# Nanobody mutants against a Streptosporangiales hemerythrin-like protein

The target is a hemerythrin-like domain-containing protein from Streptosporangiales.

Target sequence: MTDGQRLVAWGDELVKLHDGFRRDLAALRESRLEAADLRTHCLAFCDALHLHHEGEDGALFPHLGTEHPELAAALARLRAEHQVVARLMNEIRTCLAAGDGVRAELDRLATELEAHLDYEEEQLVPILNRMRTLPEGV

Starting nanobody, numbered sequentially along the chain: QVQLVESGGALVQPGGSLRLSCAASGFKVRYGYLRWYRQAPGKEREWVAGMNANFGRTSYEDSVKGRFTISRDDARNTVYLQMNSLKPEDTAVYYCNVYISGNYWGQGTQVTVSS

Here is the predicted structure of the unmutated complex.
Amino acid sequence: MTDGQRLVAWGDELVKLHDGFRRDLAALRESRLEAADLRTHCLAFCDALHLHHEGEDGALFPHLGTEHPELAAALARLRAEHQVVARLMNEIRTCLAAGDGVRAELDRLATELEAHLDYEEEQLVPILNRMRTLPEGV
Amino acid sequence: QVQLVESGGALVQPGGSLRLSCAASGFKVRYGYLRWYRQAPGKEREWVAGMNANFGRTSYEDSVKGRFTISRDDARNTVYLQMNSLKPEDTAVYYCNVYISGNYWGQGTQVTVSS
């Protein structure tokens, strides 16, 4: 490994971004917020997480699949897990639109998201830390 | 409700500096695609600078590269455009743009570079 090949540890940057999602979801689950503020923050969180997964599915994962064919099974699982997370987020949006509480839905999202992020980091971080550049749009 | 409010536009002499601010509410700037656009009189709106979601990678239009810097302050939920070595051709209304679940625009702030 030479200096010119690792100017930025992109895997470590992914972990920092994921830790933000972990903290924000934990804060929503422990909420001291009034109902209206909780709704606003939950919707914003779901939109942010969706955008993150869109960037992965649309740019990062296709690039990784091309450059690292050995990741094919892991990337397929990660894409499938994005669909599970998307369904849980839609349940949250539906509950919020109906004026219902979302504690159970947030707990289910937290369980699924933590497992997803752990698996993604396990599979991708070592490879991302060796990459010199990321694809455009990530 | 997402809202963006720009400020910091002013009249400045060539060679001067300005910092534009874009205060956001209704989402966290750290998670969005953040952009600055500008529109000079009689011209189409043009992209100036961007900061991508996720990793925060920055990009710039060629004529401002090295002179302008996009940044953000997550604690203040604010996006900045630092503009140095300003030229008369930088005169425009500057717009903050954010993409998350859709595109959101501020009202714009006027920058005028003139002797």

All structures and binding effects here are model predictions, so experiments might show something different.

## Loops facing the target's H52, D47 and D24

With N54M in CDR2 and I100L in CDR3, the binder is predicted to bind far more loosely. Originally, N54 hydrogen-bonds to the target's H52 and lies against its L17, while I100 rests on target D47. The mutant cannot be placed reliably, and either mutation could be responsible.

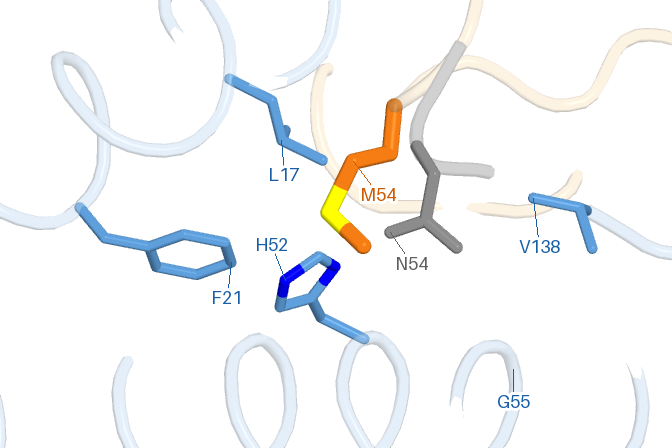
N54M overlaid on the earlier pose near L17, H52 and V138, with the old side chain gray, the new one orange and target residues blue. In every panel, a dashed line is a polar contact in that particular model; a bond that most other predictions lack is treated as absent in the text.

K28G, in CDR1, likely makes the binder much weaker than the running best. K28 forms a salt bridge with the target's D24, which glycine cannot replace. No dependable pose emerges, perhaps because the charge pair is gone and the loop is more flexible.

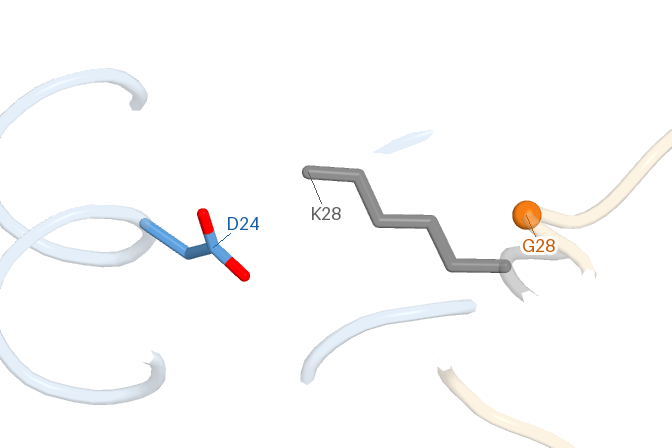
K28G beside target D24.

After N54M alone, the binder is expected to hold the target far more loosely. Methionine gives up asparagine's hydrogen bond to target H52, and the pose is again uncertain. In this background, N54M is enough to cause a large loss without I100L.

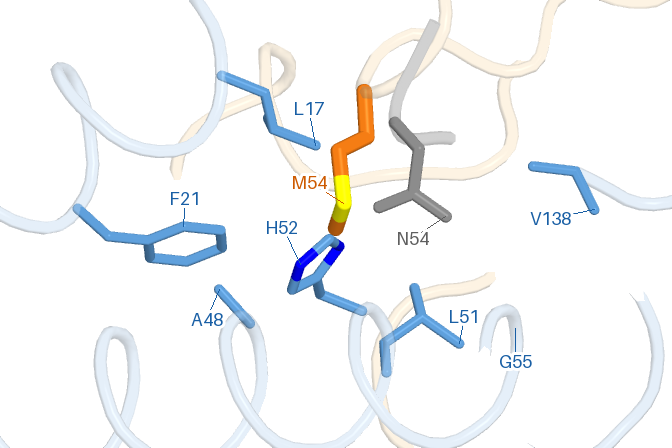
N54M overlaid on the earlier pose near target L17, F21, H52 and V138.

## CDR1 and the aromatic contacts

For G26S with G32A, both in CDR1, the predicted effect on binding is favorable. Position 26 grazes the target's A44 as glycine and also its T40 as serine, while position 32 only brushes target L51 in either form. These faint contacts explain little, though replacing glycines may steady the loop. Neither mutation can be credited alone, and both enter the running best.

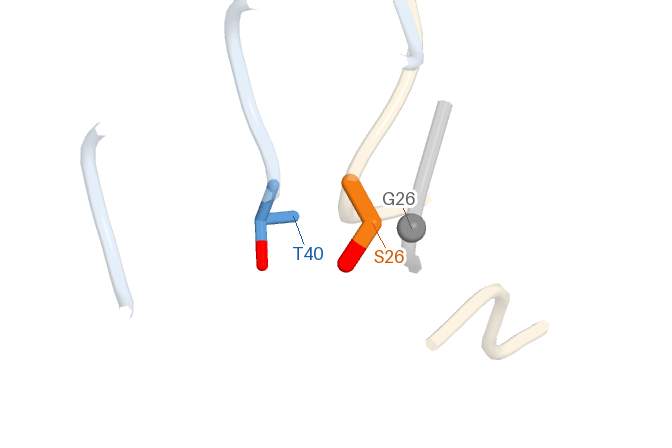
G26S beside target T40.

The form with R30T in CDR1 and F55M in CDR2 is modelled to grip much less tightly. R30 lies against the target's L17, close to the like charge of its R23. F55 sits among target W10, E13, L14, L60, L134 and V138, a mostly hydrophobic patch. The mutant has no trustworthy pose. Losing the ring may outweigh any relief of charge repulsion, but the effects cannot be separated.

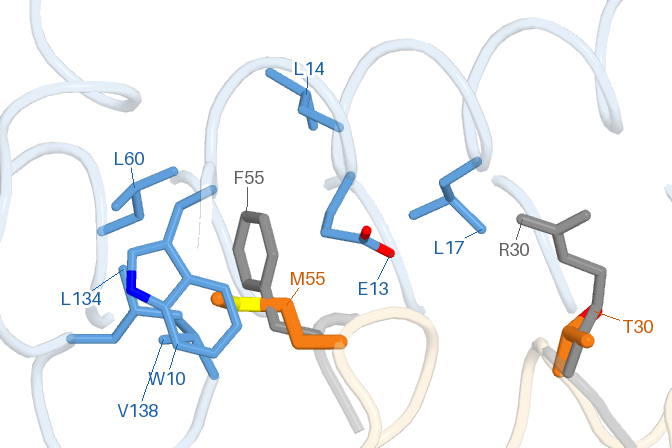
F55M and R30T overlaid on the earlier pose, with target W10, L14, L17, L134 and V138.

With Y31E in CDR1, computed binding is far weaker. Y31 packs against the target's L17, F21, D24 and A48, and hydrogen-bonds to D24 and the backbone of G20 and F21. The model cannot settle on a pose for the mutant. Glutamate lacks the ring and would bring negative charge near D24, both plausible costs.

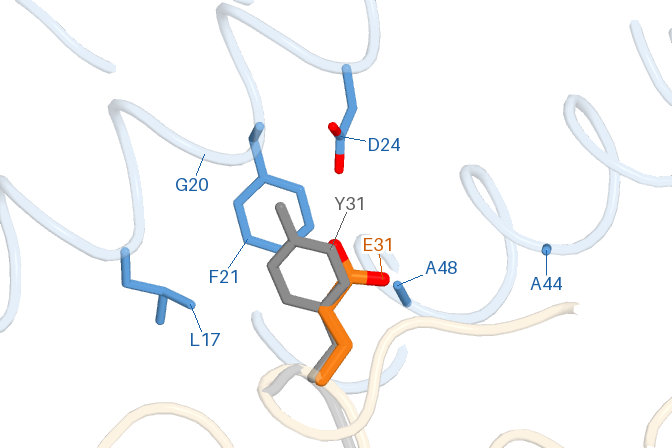
Y31E overlaid on the earlier pose near target L17, G20, F21 and D24.

## Around the target's V138 and F21

N52I, in CDR2, likely makes the binder much looser than the running best. N52 hydrogen-bonds to the backbone of target V138, which isoleucine's branched, nonpolar side chain cannot do. The pose becomes unreliable, suggesting that this spot needs a polar group or has little room.

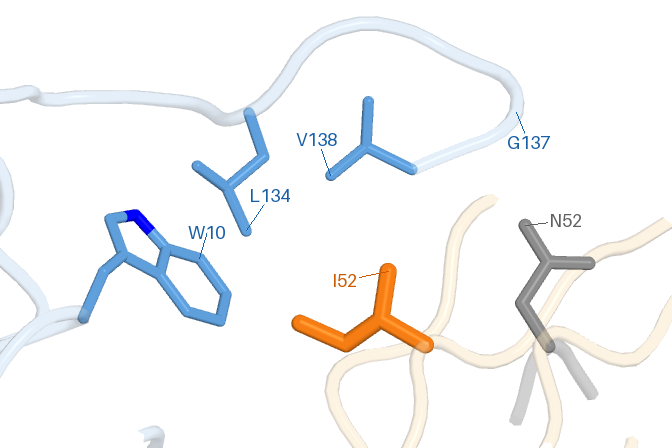
N52I near target W10, L134, G137 and V138.

After Y31R, the binder's predicted hold is far weaker. Arginine could in principle pair with target D24, yet no convincing pose replaces tyrosine's packing and hydrogen bonds. With both charges faring badly, the shape of the binder's Y31 probably matters more than charge.

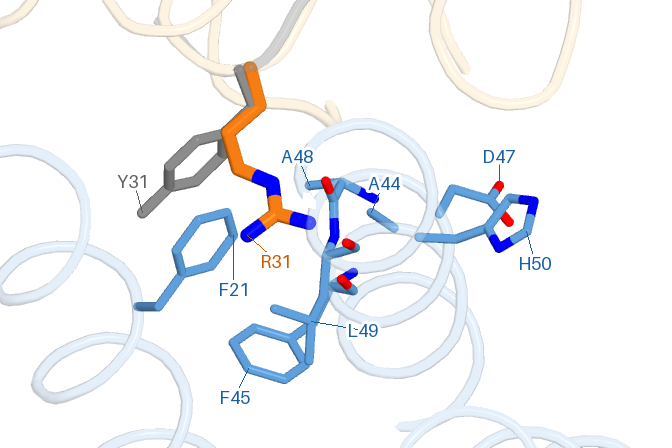
Y31R overlaid on the earlier pose near target F21, A44, D47 and A48.

For F55Y, the computed verdict on binding is strongly unfavorable. The mutation adds only a hydroxyl to the ring lying among the target's W10, L14, L134 and V138, yet the placement becomes uncertain. The patch may have neither room nor a partner for that polar group.

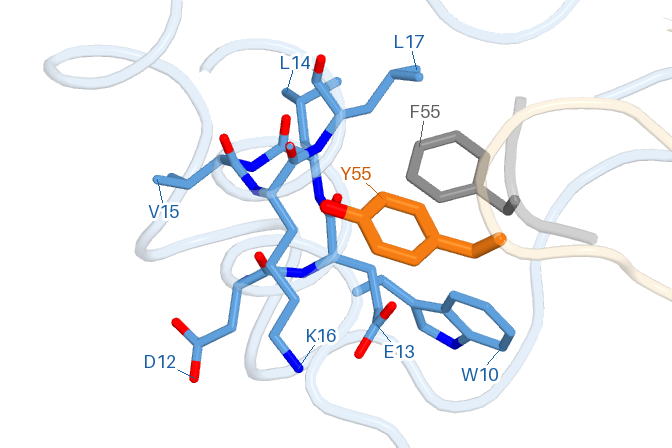
F55Y overlaid on the earlier pose near target W10, E13, L14 and L17.

The N52S form is predicted to grip the target more tightly. Serine keeps the hydrogen bond to the backbone of target V138 and now packs against that residue too, although the binder's N54 loses its packing on target L17. A shorter polar side chain may let CDR2 sit closer, consistent with the isoleucine result. N52S joins the running best.

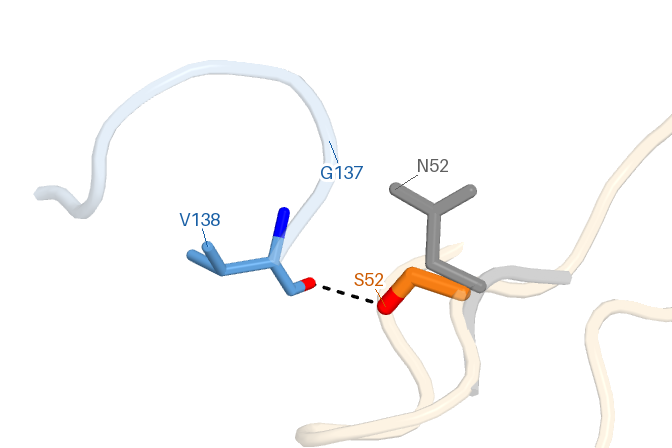
N52S beside target G137 and V138.

## CDR1 along the target's D24 and L51

With K28P and Y33S, modelled binding is far looser. Proline makes no lasting target contact, so the salt bridge to D24 disappears. Serine only skims target L51, where Y33 packs, and loses Y33's hydrogen bond to the target's G137 backbone. The binder's R30 now pairs with D24 and its F27 meets target A44 and A48, but its Y31 loses the bond to the F21 backbone. The result echoes K28G without isolating either mutation.

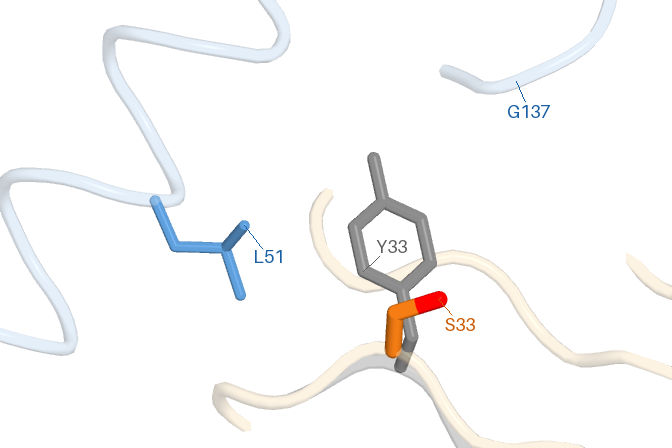
Y33S near target L51 and G137.

Y31W with F55V likely makes a much weaker binder than the running best. Tryptophan is bulkier than tyrosine and lacks its hydroxyl for the site around target F21 and D24. Valine would fill less of the patch around target W10 and L14. With no reliable pose, either change may be to blame.

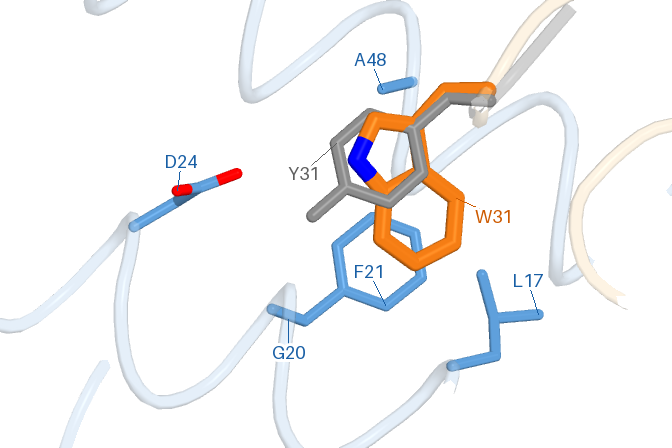
Y31W overlaid on the earlier pose near target L17, F21, D24 and A48.

After Y33N, the binder is expected to hold on about as tightly as the running best. Asparagine makes only glancing contact with target L51 and drops the bond to the G137 backbone, so these contacts seem dispensable. This points, without proof, to K28P as the larger cost in the K28P/Y33S mutant. The running best keeps Y33.

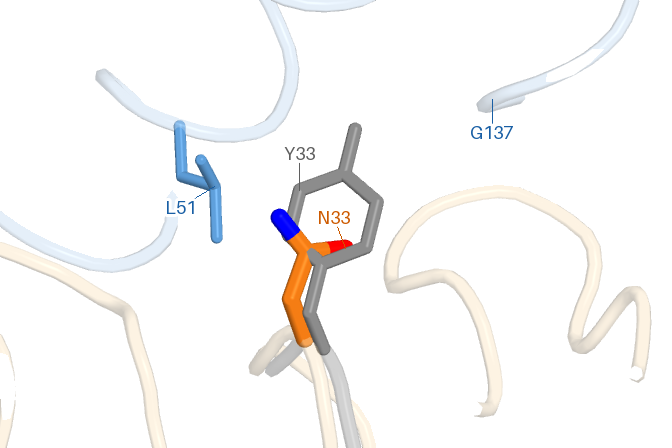
Y33N near target L51 and G137.

For R30W with Y33V, the predicted effect on binding is sharply unfavorable. R30 now only brushes the target's L17, whereas tryptophan packs against its L17, G20 and F21. Meanwhile the binder's Y31 loses L17 and its bonds to the G20 and F21 backbone, suggesting that tryptophan crowds it out. Valine also gives up most of Y33's contact with target L51 and its bond to G137, and may share the blame.

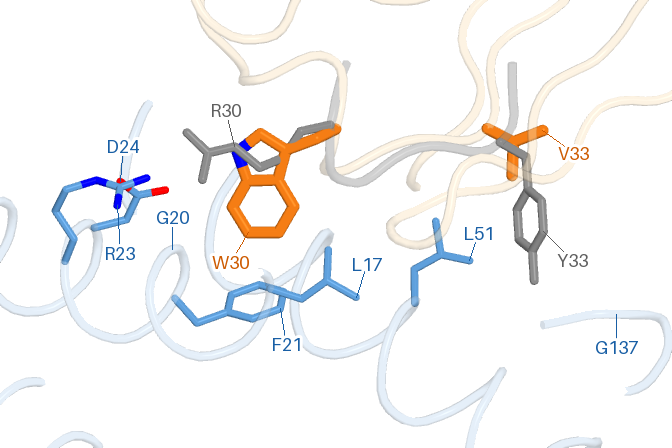
R30W and Y33V with target L17, G20, F21, L51 and G137.

## CDR2 and the nearby Y31

The N54M form of the current running best is computed to grip more tightly. Here N54 hydrogen-bonds to target H52 and packs against H52 and V138. Methionine trades that bond for broader packing on the target's L14, H52, G55, E56 and V138. The binder's F55 loses target L60, and its R57 loses a bond to the L134 backbone. This same mutation fared far worse before G26S, G32A and N52S were present. Perhaps the smaller S52 makes room for it, though no mutant isolates that link. N54M is carried forward.

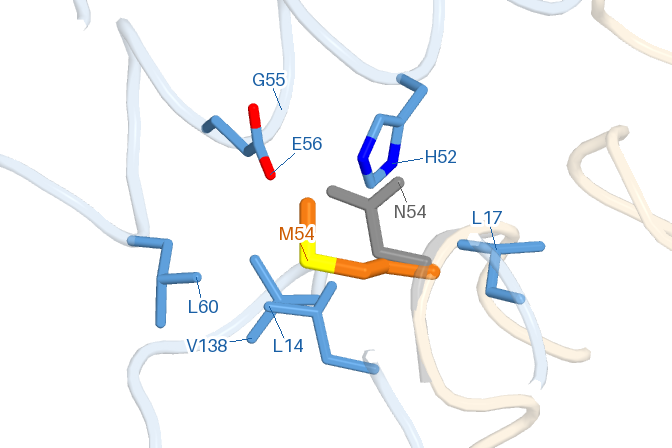
N54M among target L14, H52, G55, E56 and V138.

With Y31T, predicted binding is far looser. Threonine has a hydroxyl but lacks tyrosine's reach, and keeps no stable contact with the target. The pose shifts, the binder's K28 loses its salt bridge to target D24, and its S52 stops packing on target V138. Y31 appears to position both loops.

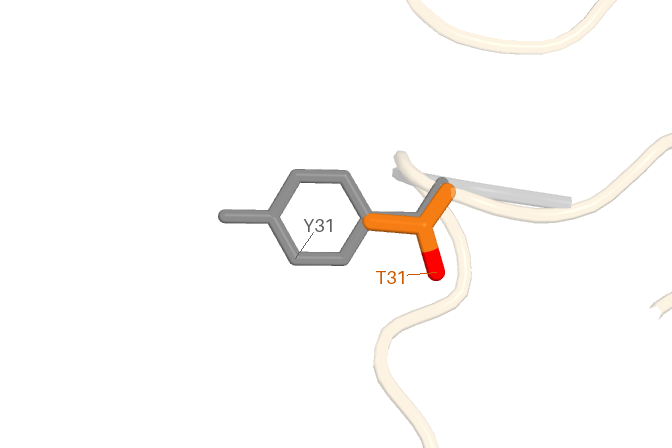
Y31T with the old binder overlaid on the new pose, where no target residue is close enough to draw.

F55L with R57K, both in CDR2, likely loosens binding greatly relative to the running best. Leucine retains the target's W10, L14, L134 and V138 and adds a backbone-to-backbone bond with V138, but loses E13. Lysine still meets target W10, stops packing on L134, and bonds to the backbone of L134 instead of P135. Flat phenyl and guanidinium groups may cover this surface better, although these modest contact changes do not fully explain so large a loss.

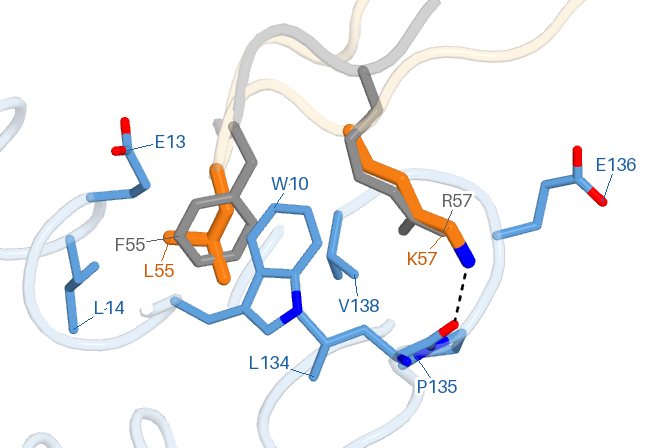
F55L and R57K near target W10, E13, L14, L134, P135 and V138.

## What the target wants

The best design carries G26S, G32A, N52S and N54M. It is predicted to bind far better than the start, with a confidently modelled interface.

Final sequence: QVQLVESGGALVQPGGSLRLSCAASSFKVRYAYLRWYRQAPGKEREWVAGMSAMFGRTSYEDSVKGRFTISRDDARNTVYLQMNSLKPEDTAVYYCNVYISGNYWGQGTQVTVSS

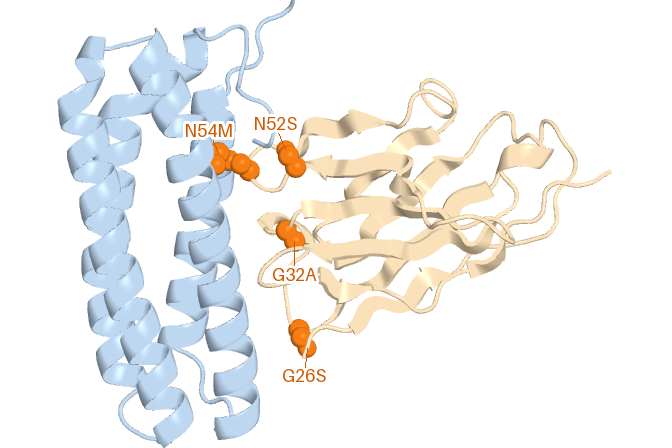
The final complex, with the target pale blue, the binder pale orange and the side chains that differ from the start as orange spheres.

In CDR1, the predictions favor tyrosine at 31, for packing and hydrogen bonding around the target's F21 and D24, and lysine at 28 to pair with D24. Serine at 26 and alanine at 32 are favored as a pair, while position 33 tolerates asparagine.

In CDR2, they favor a small hydrogen-bonding side chain at 52 for the target's V138 backbone, and phenylalanine at 55 for the hydrophobic patch around target W10 and L14. Methionine at 54 is favored only in the background containing S26, A32 and S52. R57 bonds to the target's P135 backbone, and CDR3's Y99, I100 and S101 cover target D47, A48 and L51, but none of these binder residues is tested alone.

The predictions argue against charged or short side chains at 31, losing the lysine at 28, a branched hydrophobe at 52 and an added hydroxyl at 55. They also suggest caution with bulk at 30, where new contacts may come at the expense of the binder's Y31.